A binder for this site on a nucleotidyltransferase family protein from Pseudomonadota has to cover exposed nonpolar side chains on a helical surface, satisfy the backbone of a neighbouring strand, and suit the charged residues scattered around both. Every structure and every effect on binding described here comes from computation, not from measurement.

Target sequence: MTPDEFITAALRNPINAAILHVIRRIDLPDAWLVSGCLVQTVWNVRTGRPVDHGILDYDVFYSDPDTTWEAEDAVIKRVAAQLTGVDAKVEVRNQARVHLWYPAKHGRPYPALTCSTDGIDRFLTANTQVGLRLVLDGYELYAPKGLSDIEKMIVRPNYTANFTAANYAAKAARWKALWPEITVIAPDE

Starting minibinder, 67 residues: RYRISFSIFFDAVREFLSEFSDSDRREFRRLAGDVDDDDDDEEFYFRLAFAYYSFYNYWRRRRRRRR

Backbone model:
């Protein structure tokens, strides 16, 4: 699967396309549409399913040094205002702010991230380490693990300090129920 | 990282619409207006993306209500 084949398939979902233009138009800093909504759309296209099959959320990462709760909440509301009339859950997260809430919620330290691609590098599975954004003359795709796992429908652990086998198993089980074609790689013991 | 031209967006929209009737395709074209307009590339693709989004939301709501 080439990058242009991946992006063409991901854009078959009009919600993905709209979000890309919204985050560009409001000039959200270091903003990317990320992870599941891209991959699951590509799987849907390649397996002949509705483009929105099994997609619960659309995830946007951005990176802004204003790490206040109020600034992030305002961004969330600005994005939602541009997407009225659709019952889609668009989740927007300032990657520069994650270290401020993650330890209290998860009991583990988390570094202060300096860019949104640092957040993409920390996704639980290798096949979800993708981000897409508009740039001046087209699309930019970030795929640090390549596209081979996505093409082959392989779910594989991404071992970071935040990886847990329990979270991996839960996510893999949910995905297997929706896309029985996936191959789930067992984590190391 | 990979950089890919805006032109692939036309391919995606065409592939999406390939499953729709001629009357639905005409409705999409009405929402999109004249796609041959020489507007600024960014504004042109924004308008196309929102026509595409608007058409899909209309169609998705009717499809789900029939089930």
């Amino acid at each position: 699967m080439t990058p242009d084949e991946f992006i063409t398939a991901a854009l078959r979902n009009p919600i993905n396309a709209a979000i890309l233009h919204v985050i560009r138009r409001i000039d959200l800093p270091d903003a990317w549409l990320v992870s599941g909504c891209l991959v699951q759309t590509v799987w849907n296209v390649r397996t002949g399913r509705p483009v929105d099959h099994g997609i619960l959320d659309y995830d946007v990462f951005y990176s802004d040094p204003d790490t206040t709760w109020e600034a992030e909440d305002a961004v969330i509301k600005r994005v939602a205002a541009q997407l009225t009339g659709v019952d889609a859950k668009v989740e927007v997260r300032n990657q520069a702010r994650v270290h401020l809430w993650y330890p209290a919620k998860h009991g583990r330290p988390y570094p202060a991230l300096t860019c949104s691609t640092d957040g993409i590098d920390r996704f639980l599975t290798a096949n979800t380490q993708v981000g897409l954004r508009l740039v001046l003359d087209g699309y930019e795709l970030y795929a640090p693990k390549g596209l081979s796992d996505i093409e082959k429908m392989i779910v594989r652990p991404n071992y970071t300090a935040n990886f847990t086998a329990a979270n991996y198993a839960a996510k893999a089980a949910r995905w297997k129920a929706l896309w029985p074609e996936i191959t789930v790689i067992a984590p190391d013991e | 990282r990979y950089r890919i031209s805006f032109s692939i967006f036309f391919d995606a929209v065409r592939e999406f619409l390939s499953e729709f009737s001629d009357s639905d395709r005409r409705e999409f074209r009405r929402l999109a207006g004249d796609v041959d307009d020489d507007d600024d590339d960014e504004e042109f693709y924004f308008r196309l993306a929102f026509a595409y989004y608007s058409f899909y939301n209309y169609w998705r709501r009717r499809r789900r209500r029939r089930r």

The binder meets the target with a short N-terminal strand and its first and third helices. Each variant is made from, and compared with, the working design, meaning the best one so far.

## Variant 1: I8L+R60M

What does I8L+R60M do to the starting design? Predicted affinity decreases. In the binder's first helix, Ile8 lies against target Ile7 and Tyr139, whereas leucine keeps Ile7 and exchanges Tyr139 for Asp4. In the third helix, methionine removes the positive charge of Arg60 from the vicinity of target Asp52 and Asp87. Either mutation could be responsible, and neither is kept.

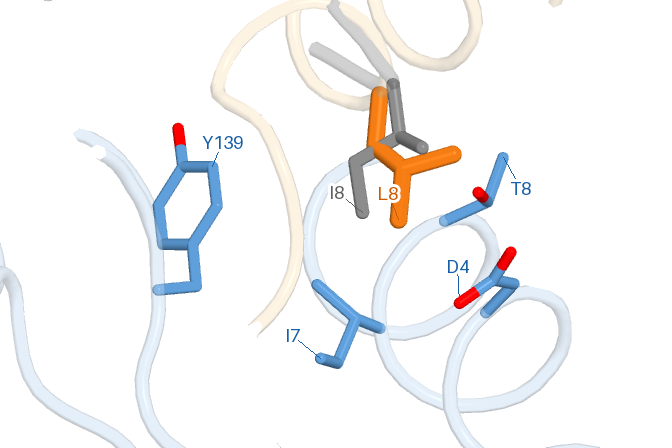
I8L near target Asp4, Ile7, Thr8 and Tyr139, with the old side chain gray, the new one orange and target residues blue. These views use one predicted model apiece and draw its polar contacts as dashes; the text goes by what most predictions agree on, which may be fewer bonds.

## Variant 2: D11N+Y56A

How does D11N+Y56A fare? It ranks far worse. Binder position 11 only grazes target Thr8 with either side chain. Tyr56, in the third helix, covers target Pro14, Ile15 and Val51 and hydrogen-bonds to Asp52, while alanine reaches only Pro14. Binder Tyr53 also loses its hold on target Leu83. Removing the Tyr56 ring is the likelier cause, though the mutations are not tested separately.

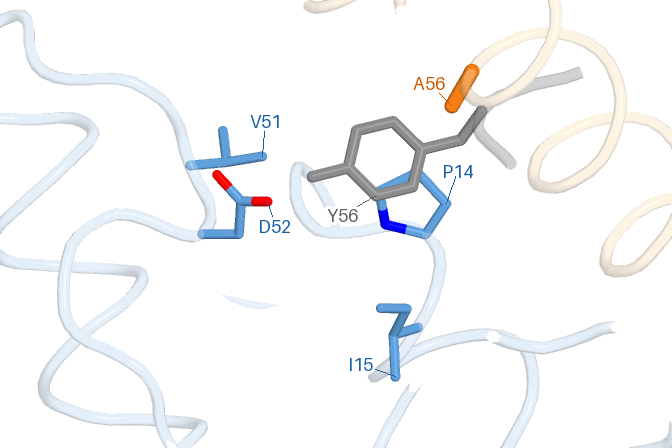
Y56A with target Pro14, Ile15, Val51 and Asp52.

## Variant 3: N57F

What follows from N57F alone? The variant is a far poorer predicted binder. Asn57, in the third helix, just brushes target Gly85. Phenylalanine reaches target Ile15, but binder Tyr53 loses contact with target Ala18, and binder Glu15 loses its salt bridge to target Arg12. The new ring may compete with Tyr53, which already rests on that same isoleucine.

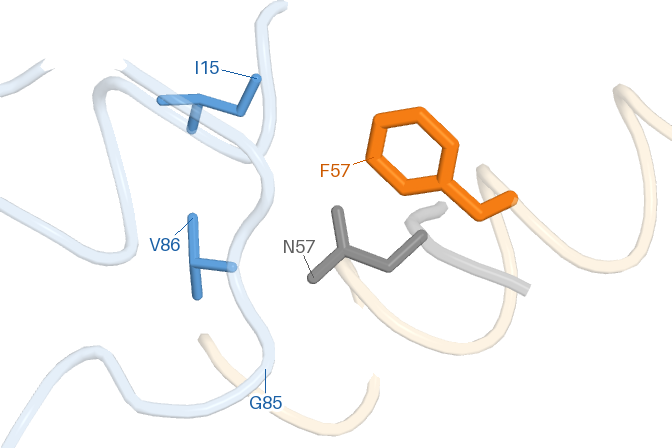
N57F with target Ile15, Gly85 and Val86.

## Variant 4: I8H+Y52W

Where does I8H+Y52W rank? Far worse, and the binder can no longer be placed reliably on the target. In the working design, Tyr52 of the third helix lies over target Pro14 and Ala17 and hydrogen-bonds to the backbone of Leu11 and Arg12. Tryptophan lacks that hydroxyl, and histidine at binder position 8 brings polarity to a nonpolar contact. Both are plausible costs.

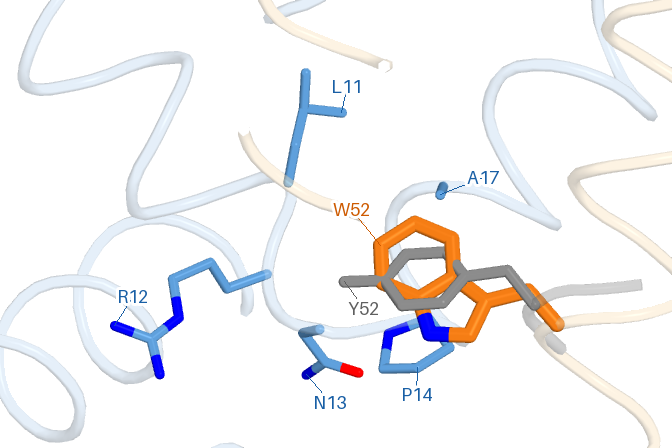
Y52W with target Leu11, Arg12, Asn13, Pro14 and Ala17.

## Variant 5: E15D+F46L

What happens with E15D+F46L? Predicted affinity decreases. The shorter Asp15 in the binder's first helix still touches target Arg12 but no longer forms the salt bridge. Leu46, in the third helix, meets target His21 and Arg25 as phenylalanine does. Salt bridges from binder Glu19 to target Arg12 and binder Glu43 to target Arg25 also disappear, so poorer charge pairing may contribute.

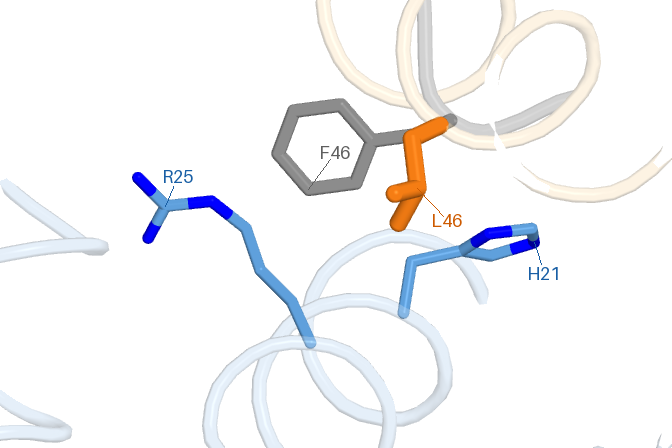
F46L with target His21 and Arg25.

## Variant 6: N57Y

How does N57Y compare with the working design? It ranks worse. The tyrosine makes only glancing contact with target Gly85 and Asp87. Meanwhile binder Tyr53 loses its packing against target Leu83, and binder Tyr56 against target Ile15. A large ring here seems to unsettle its aromatic neighbours while adding little of its own.

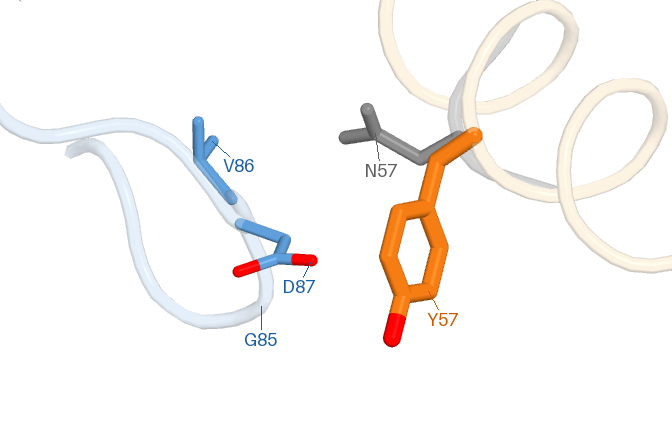
N57Y with target Gly85, Val86 and Asp87.

## Variant 7: R60K

What is the effect of R60K? Predicted affinity is essentially unchanged, and the mutation is not kept. Binder Arg60 sits loosely near target Ile15, Asp52, Val86 and Asp87, and lysine forms a salt bridge with Asp52. An exposed ion pair often yields little, because water already solvates both charges well, and that may apply here.

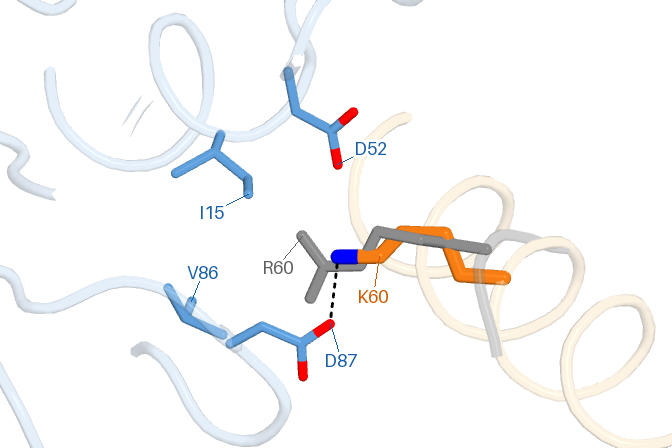
R60K with target Ile15, Asp52, Val86 and Asp87.

## Variant 8: E43D+Y56V

What comes of E43D+Y56V? The variant ranks far worse, with no dependable model of the complex. Shortening binder Glu43 could strain its salt bridge to target Arg25. Valine at binder position 56 has neither tyrosine's reach nor its hydroxyl for target Asp52, and its branching suits a helix poorly. These explanations rest on the old contacts alone.

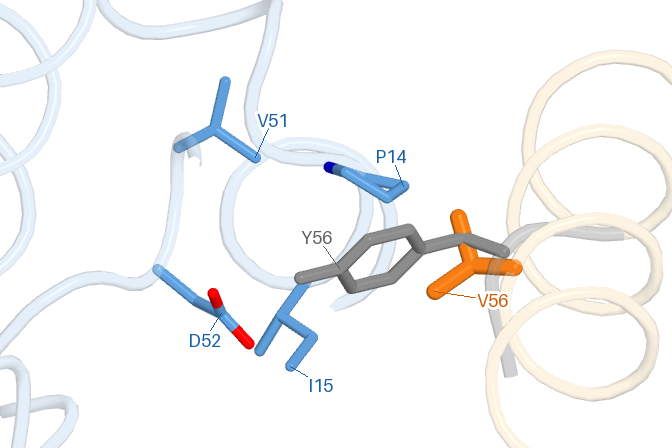
Y56V with target Pro14, Ile15, Val51 and Asp52.

## Variant 9: F46E+Y56R

How does the design respond to F46E+Y56R? Predicted affinity decreases sharply, and the binder's placement becomes uncertain. Both mutations replace a third-helix ring with a charge. On paper, Glu46 could pair with target Arg25 and Arg56 with target Asp52, but nearby opposite charges apparently cannot make up for the surface those rings cover.

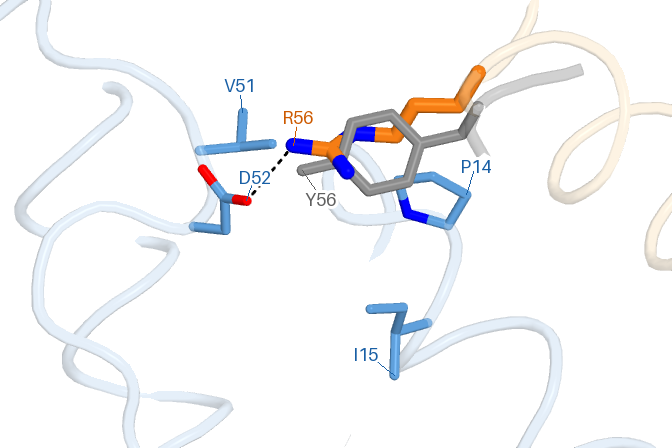
Y56R with target Pro14, Ile15, Val51 and Asp52.

## Variant 10: F6M+F50L

Where does F6M+F50L rank? It ranks better and becomes the working design. At the start of the first helix, Met6 keeps phenylalanine's contacts with target Leu134, Gly138 and Tyr139 but drops Asp137. In the third helix, Phe50 touches target Val22, whereas Leu50 has no lasting partner. Binder Ile8 also gains target Asp4 and Thr8. Flexible methionine may let the first helix settle more comfortably, but the credit belongs to the pair.

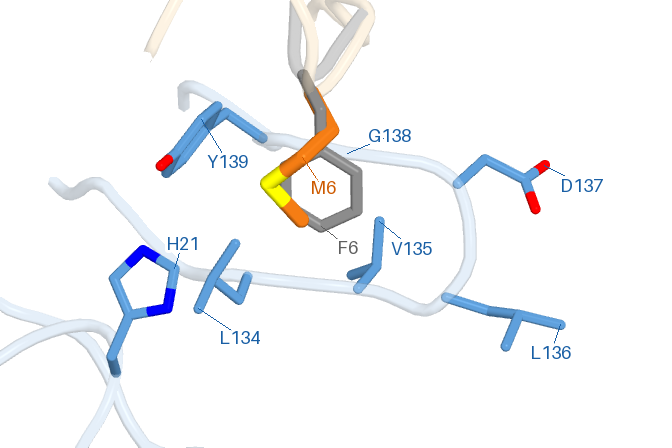
F6M with target His21 and the stretch from Leu134 to Tyr139.

## Variant 11: F46Y

What does F46Y do by itself? The variant ranks about the same and is set aside. Tyrosine preserves the ring's contacts with target His21, Val22 and Arg25 and adds a hydrogen bond to Gln82. That bond may do no more than repay the cost of taking the hydroxyl out of water.

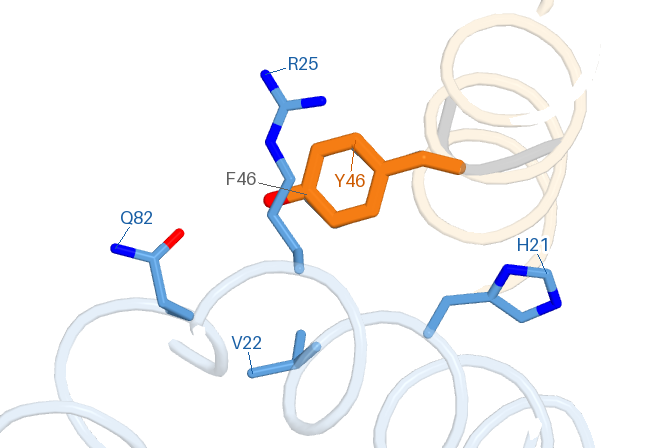
F46Y with target His21, Val22, Arg25 and Gln82.

## Variant 12: S54R

How does S54R fare? Predicted affinity stays about level, so the working design keeps serine. Neither side chain at this third-helix position makes sustained contact with the target, which probably explains why the added size and charge matter so little.

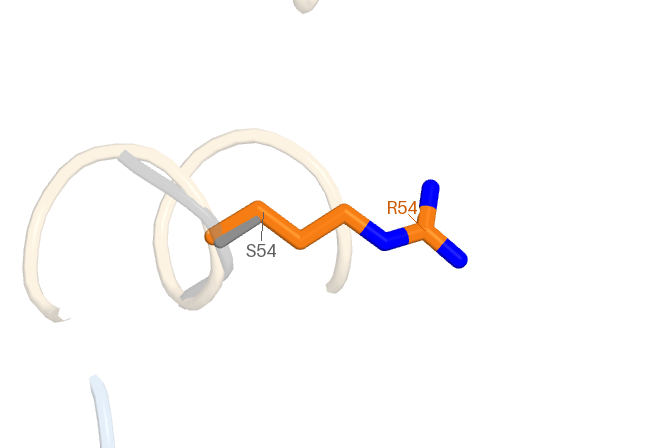
S54R, with no target residue close enough to be drawn.

## Variant 13: I4L+N57F

What follows from I4L+N57F? It is a poorer predicted binder. In the binder's strand, Leu4 retains the backbone hydrogen bond to target Tyr139 and the contacts with Asp4 and Ile7, and adds Pro3. Binder Phe57 settles against target Ile15, Gly85 and Val86. These added contacts do not explain the decline, although it agrees with the earlier results for rings at position 57.

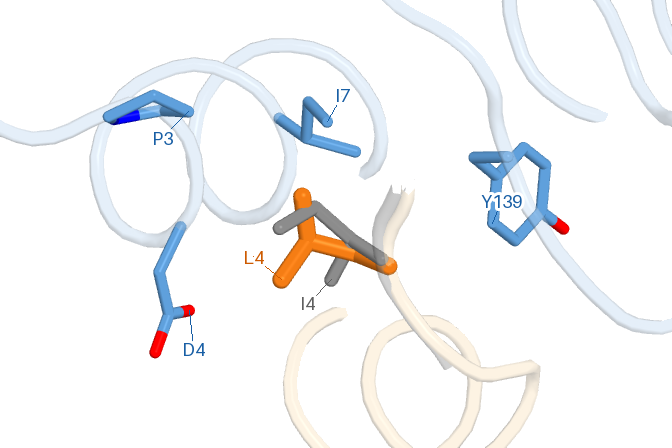
I4L with target Pro3, Asp4, Ile7 and Tyr139.

## Variant 14: F46Y+Y52W

What happens with F46Y+Y52W? Predicted affinity decreases. Binder Tyr46 again bonds to target Gln82, and since that mutation is neutral alone, suspicion falls on Y52W. Tryptophan still covers target Pro14 and Ala17 and leans on Arg12, but the hydrogen bonds to the Leu11 and Arg12 backbone are gone. A larger ring appears to be no substitute for a well-placed hydroxyl.

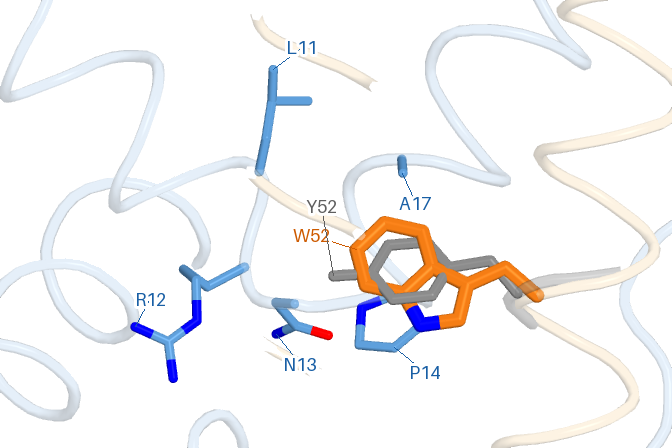
Y52W with target Leu11, Arg12, Asn13, Pro14 and Ala17.

## Variant 15: F9L+F46Y

How does F9L+F46Y compare? It is a better predicted binder, and both mutations are carried forward. Phe9, in the first helix, presses against target Ala17 and Tyr139, while leucine only skims these and Leu11 and His21. Binder Tyr46 keeps the ring's contacts, here without the bond to target Gln82. In the binder's strand, Tyr2 gains target Ile7 and a hydrogen bond to Asp4.

Because F46Y alone changes little, F9L probably drives the gain, by itself or together with Tyr46. A smaller side chain may let the nearby strand sit more favorably.

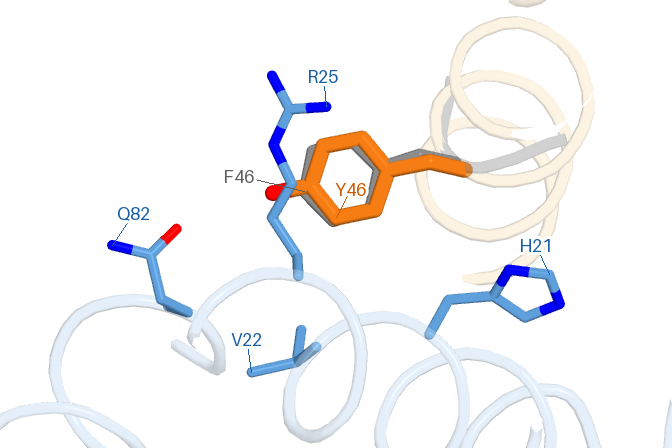
F46Y with target His21, Val22, Arg25 and Gln82.

## Variant 16: Y53A+N57F

What is the effect of Y53A+N57F? The ranking hardly moves, and the pair is not adopted. Binder Tyr53 covers target Ile15, Ala18, Leu83 and Val86 and bonds to the backbone of Leu83 and Thr84. Alanine gives all this up and touches only target Pro14, but binder Phe57 takes over target Ile15 and Val86 and adds Asp87. Positions 53 and 57 are one helical turn apart, which suggests that this patch has room for one ring, supplied from either position.

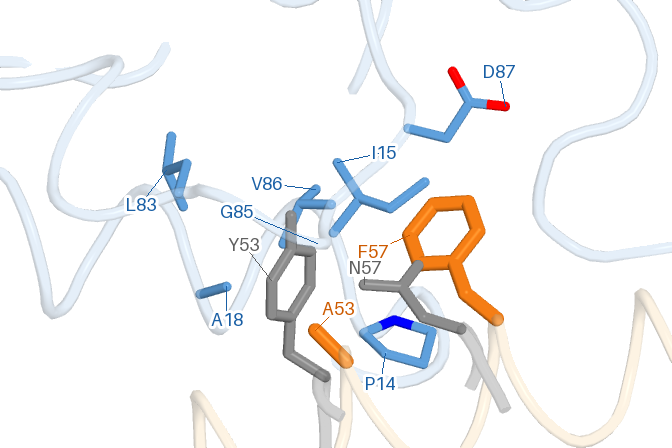
Y53A+N57F with target Pro14, Ile15, Ala18, Leu83, Gly85, Val86 and Asp87.

## Variant 17: Y52I+N57Q

What comes of Y52I+N57Q? The variant is a far poorer predicted binder, and its bound arrangement cannot be trusted. Isoleucine removes both the ring over target Pro14 and Ala17 and the hydroxyl that reaches the target backbone. Glutamine lengthens a side chain only loosely associated with target Thr84 and Gly85. Losing binder Tyr52 is the more likely cause, though it is not isolated.

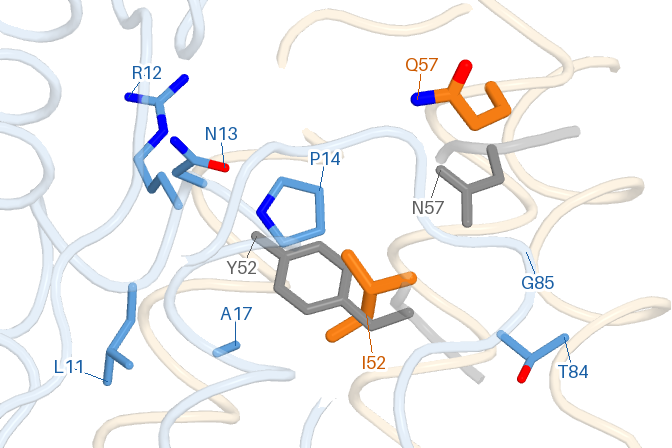
Y52I+N57Q with target Leu11 to Pro14, Ala17, Thr84 and Gly85.

## Variant 18: A12I

What does A12I do? Predicted affinity increases, and the mutation is kept. In the first helix, Ala12 reaches only target Leu11, whereas isoleucine spans Thr8, Leu11 and Arg12, probably filling space that alanine leaves open. Elsewhere, binder Leu9 meets target His21, binder Tyr46 bonds to target Gln82, and binder Arg60 pairs with target Asp52, although binder Ile8, Glu15 and Phe16 lose some contact.

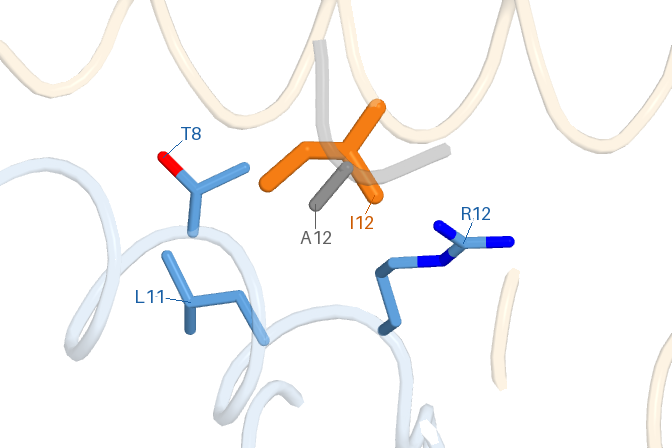
A12I with target Thr8, Leu11 and Arg12.

## What this target wants from a binder

The best design overall is variant 18, which carries F6M+F9L+A12I+F46Y+F50L. It ranks far better than the start, and its interface is predicted with confidence.

Final sequence: RYRISMSILFDIVREFLSEFSDSDRREFRRLAGDVDDDDDDEEFYYRLALAYYSFYNYWRRRRRRRR

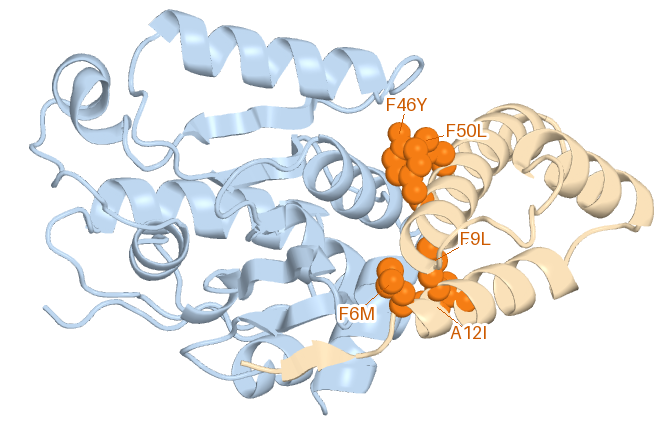
The final complex, with the target pale blue, the binder pale orange and the side chains that differ from the start as orange spheres.

The predictions favor tyrosines at binder positions 52 and 56, where each combines a ring against target Pro14 with hydrogen bonding, to the target's Leu11 and Arg12 backbone or to its Asp52 respectively. Every variant that replaces either ranks worse, though always alongside another mutation. They also favor a single ring over target Ile15 and Val86, from binder position 53 or 57, and phenylalanine or tyrosine at position 46 against target His21, Val22 and Arg25.

In the first helix, the favored side chains are nonpolar and of moderate size: isoleucine at 12, with methionine at 6 and leucine at 9 each supported as part of a pair. The best design also keeps the backbone pairing of binder Tyr2 and Ile4 with target Leu141 and Tyr139, and the salt bridges from binder Glu42 and Glu43 to target Arg24 and Arg25.

The predictions argue against trading the rings at 46, 52 and 56 for smaller or charged side chains, and against adding a ring at 57 while Tyr53 remains. An extra salt bridge or hydrogen bond at the edge of the site does little by itself for predicted affinity.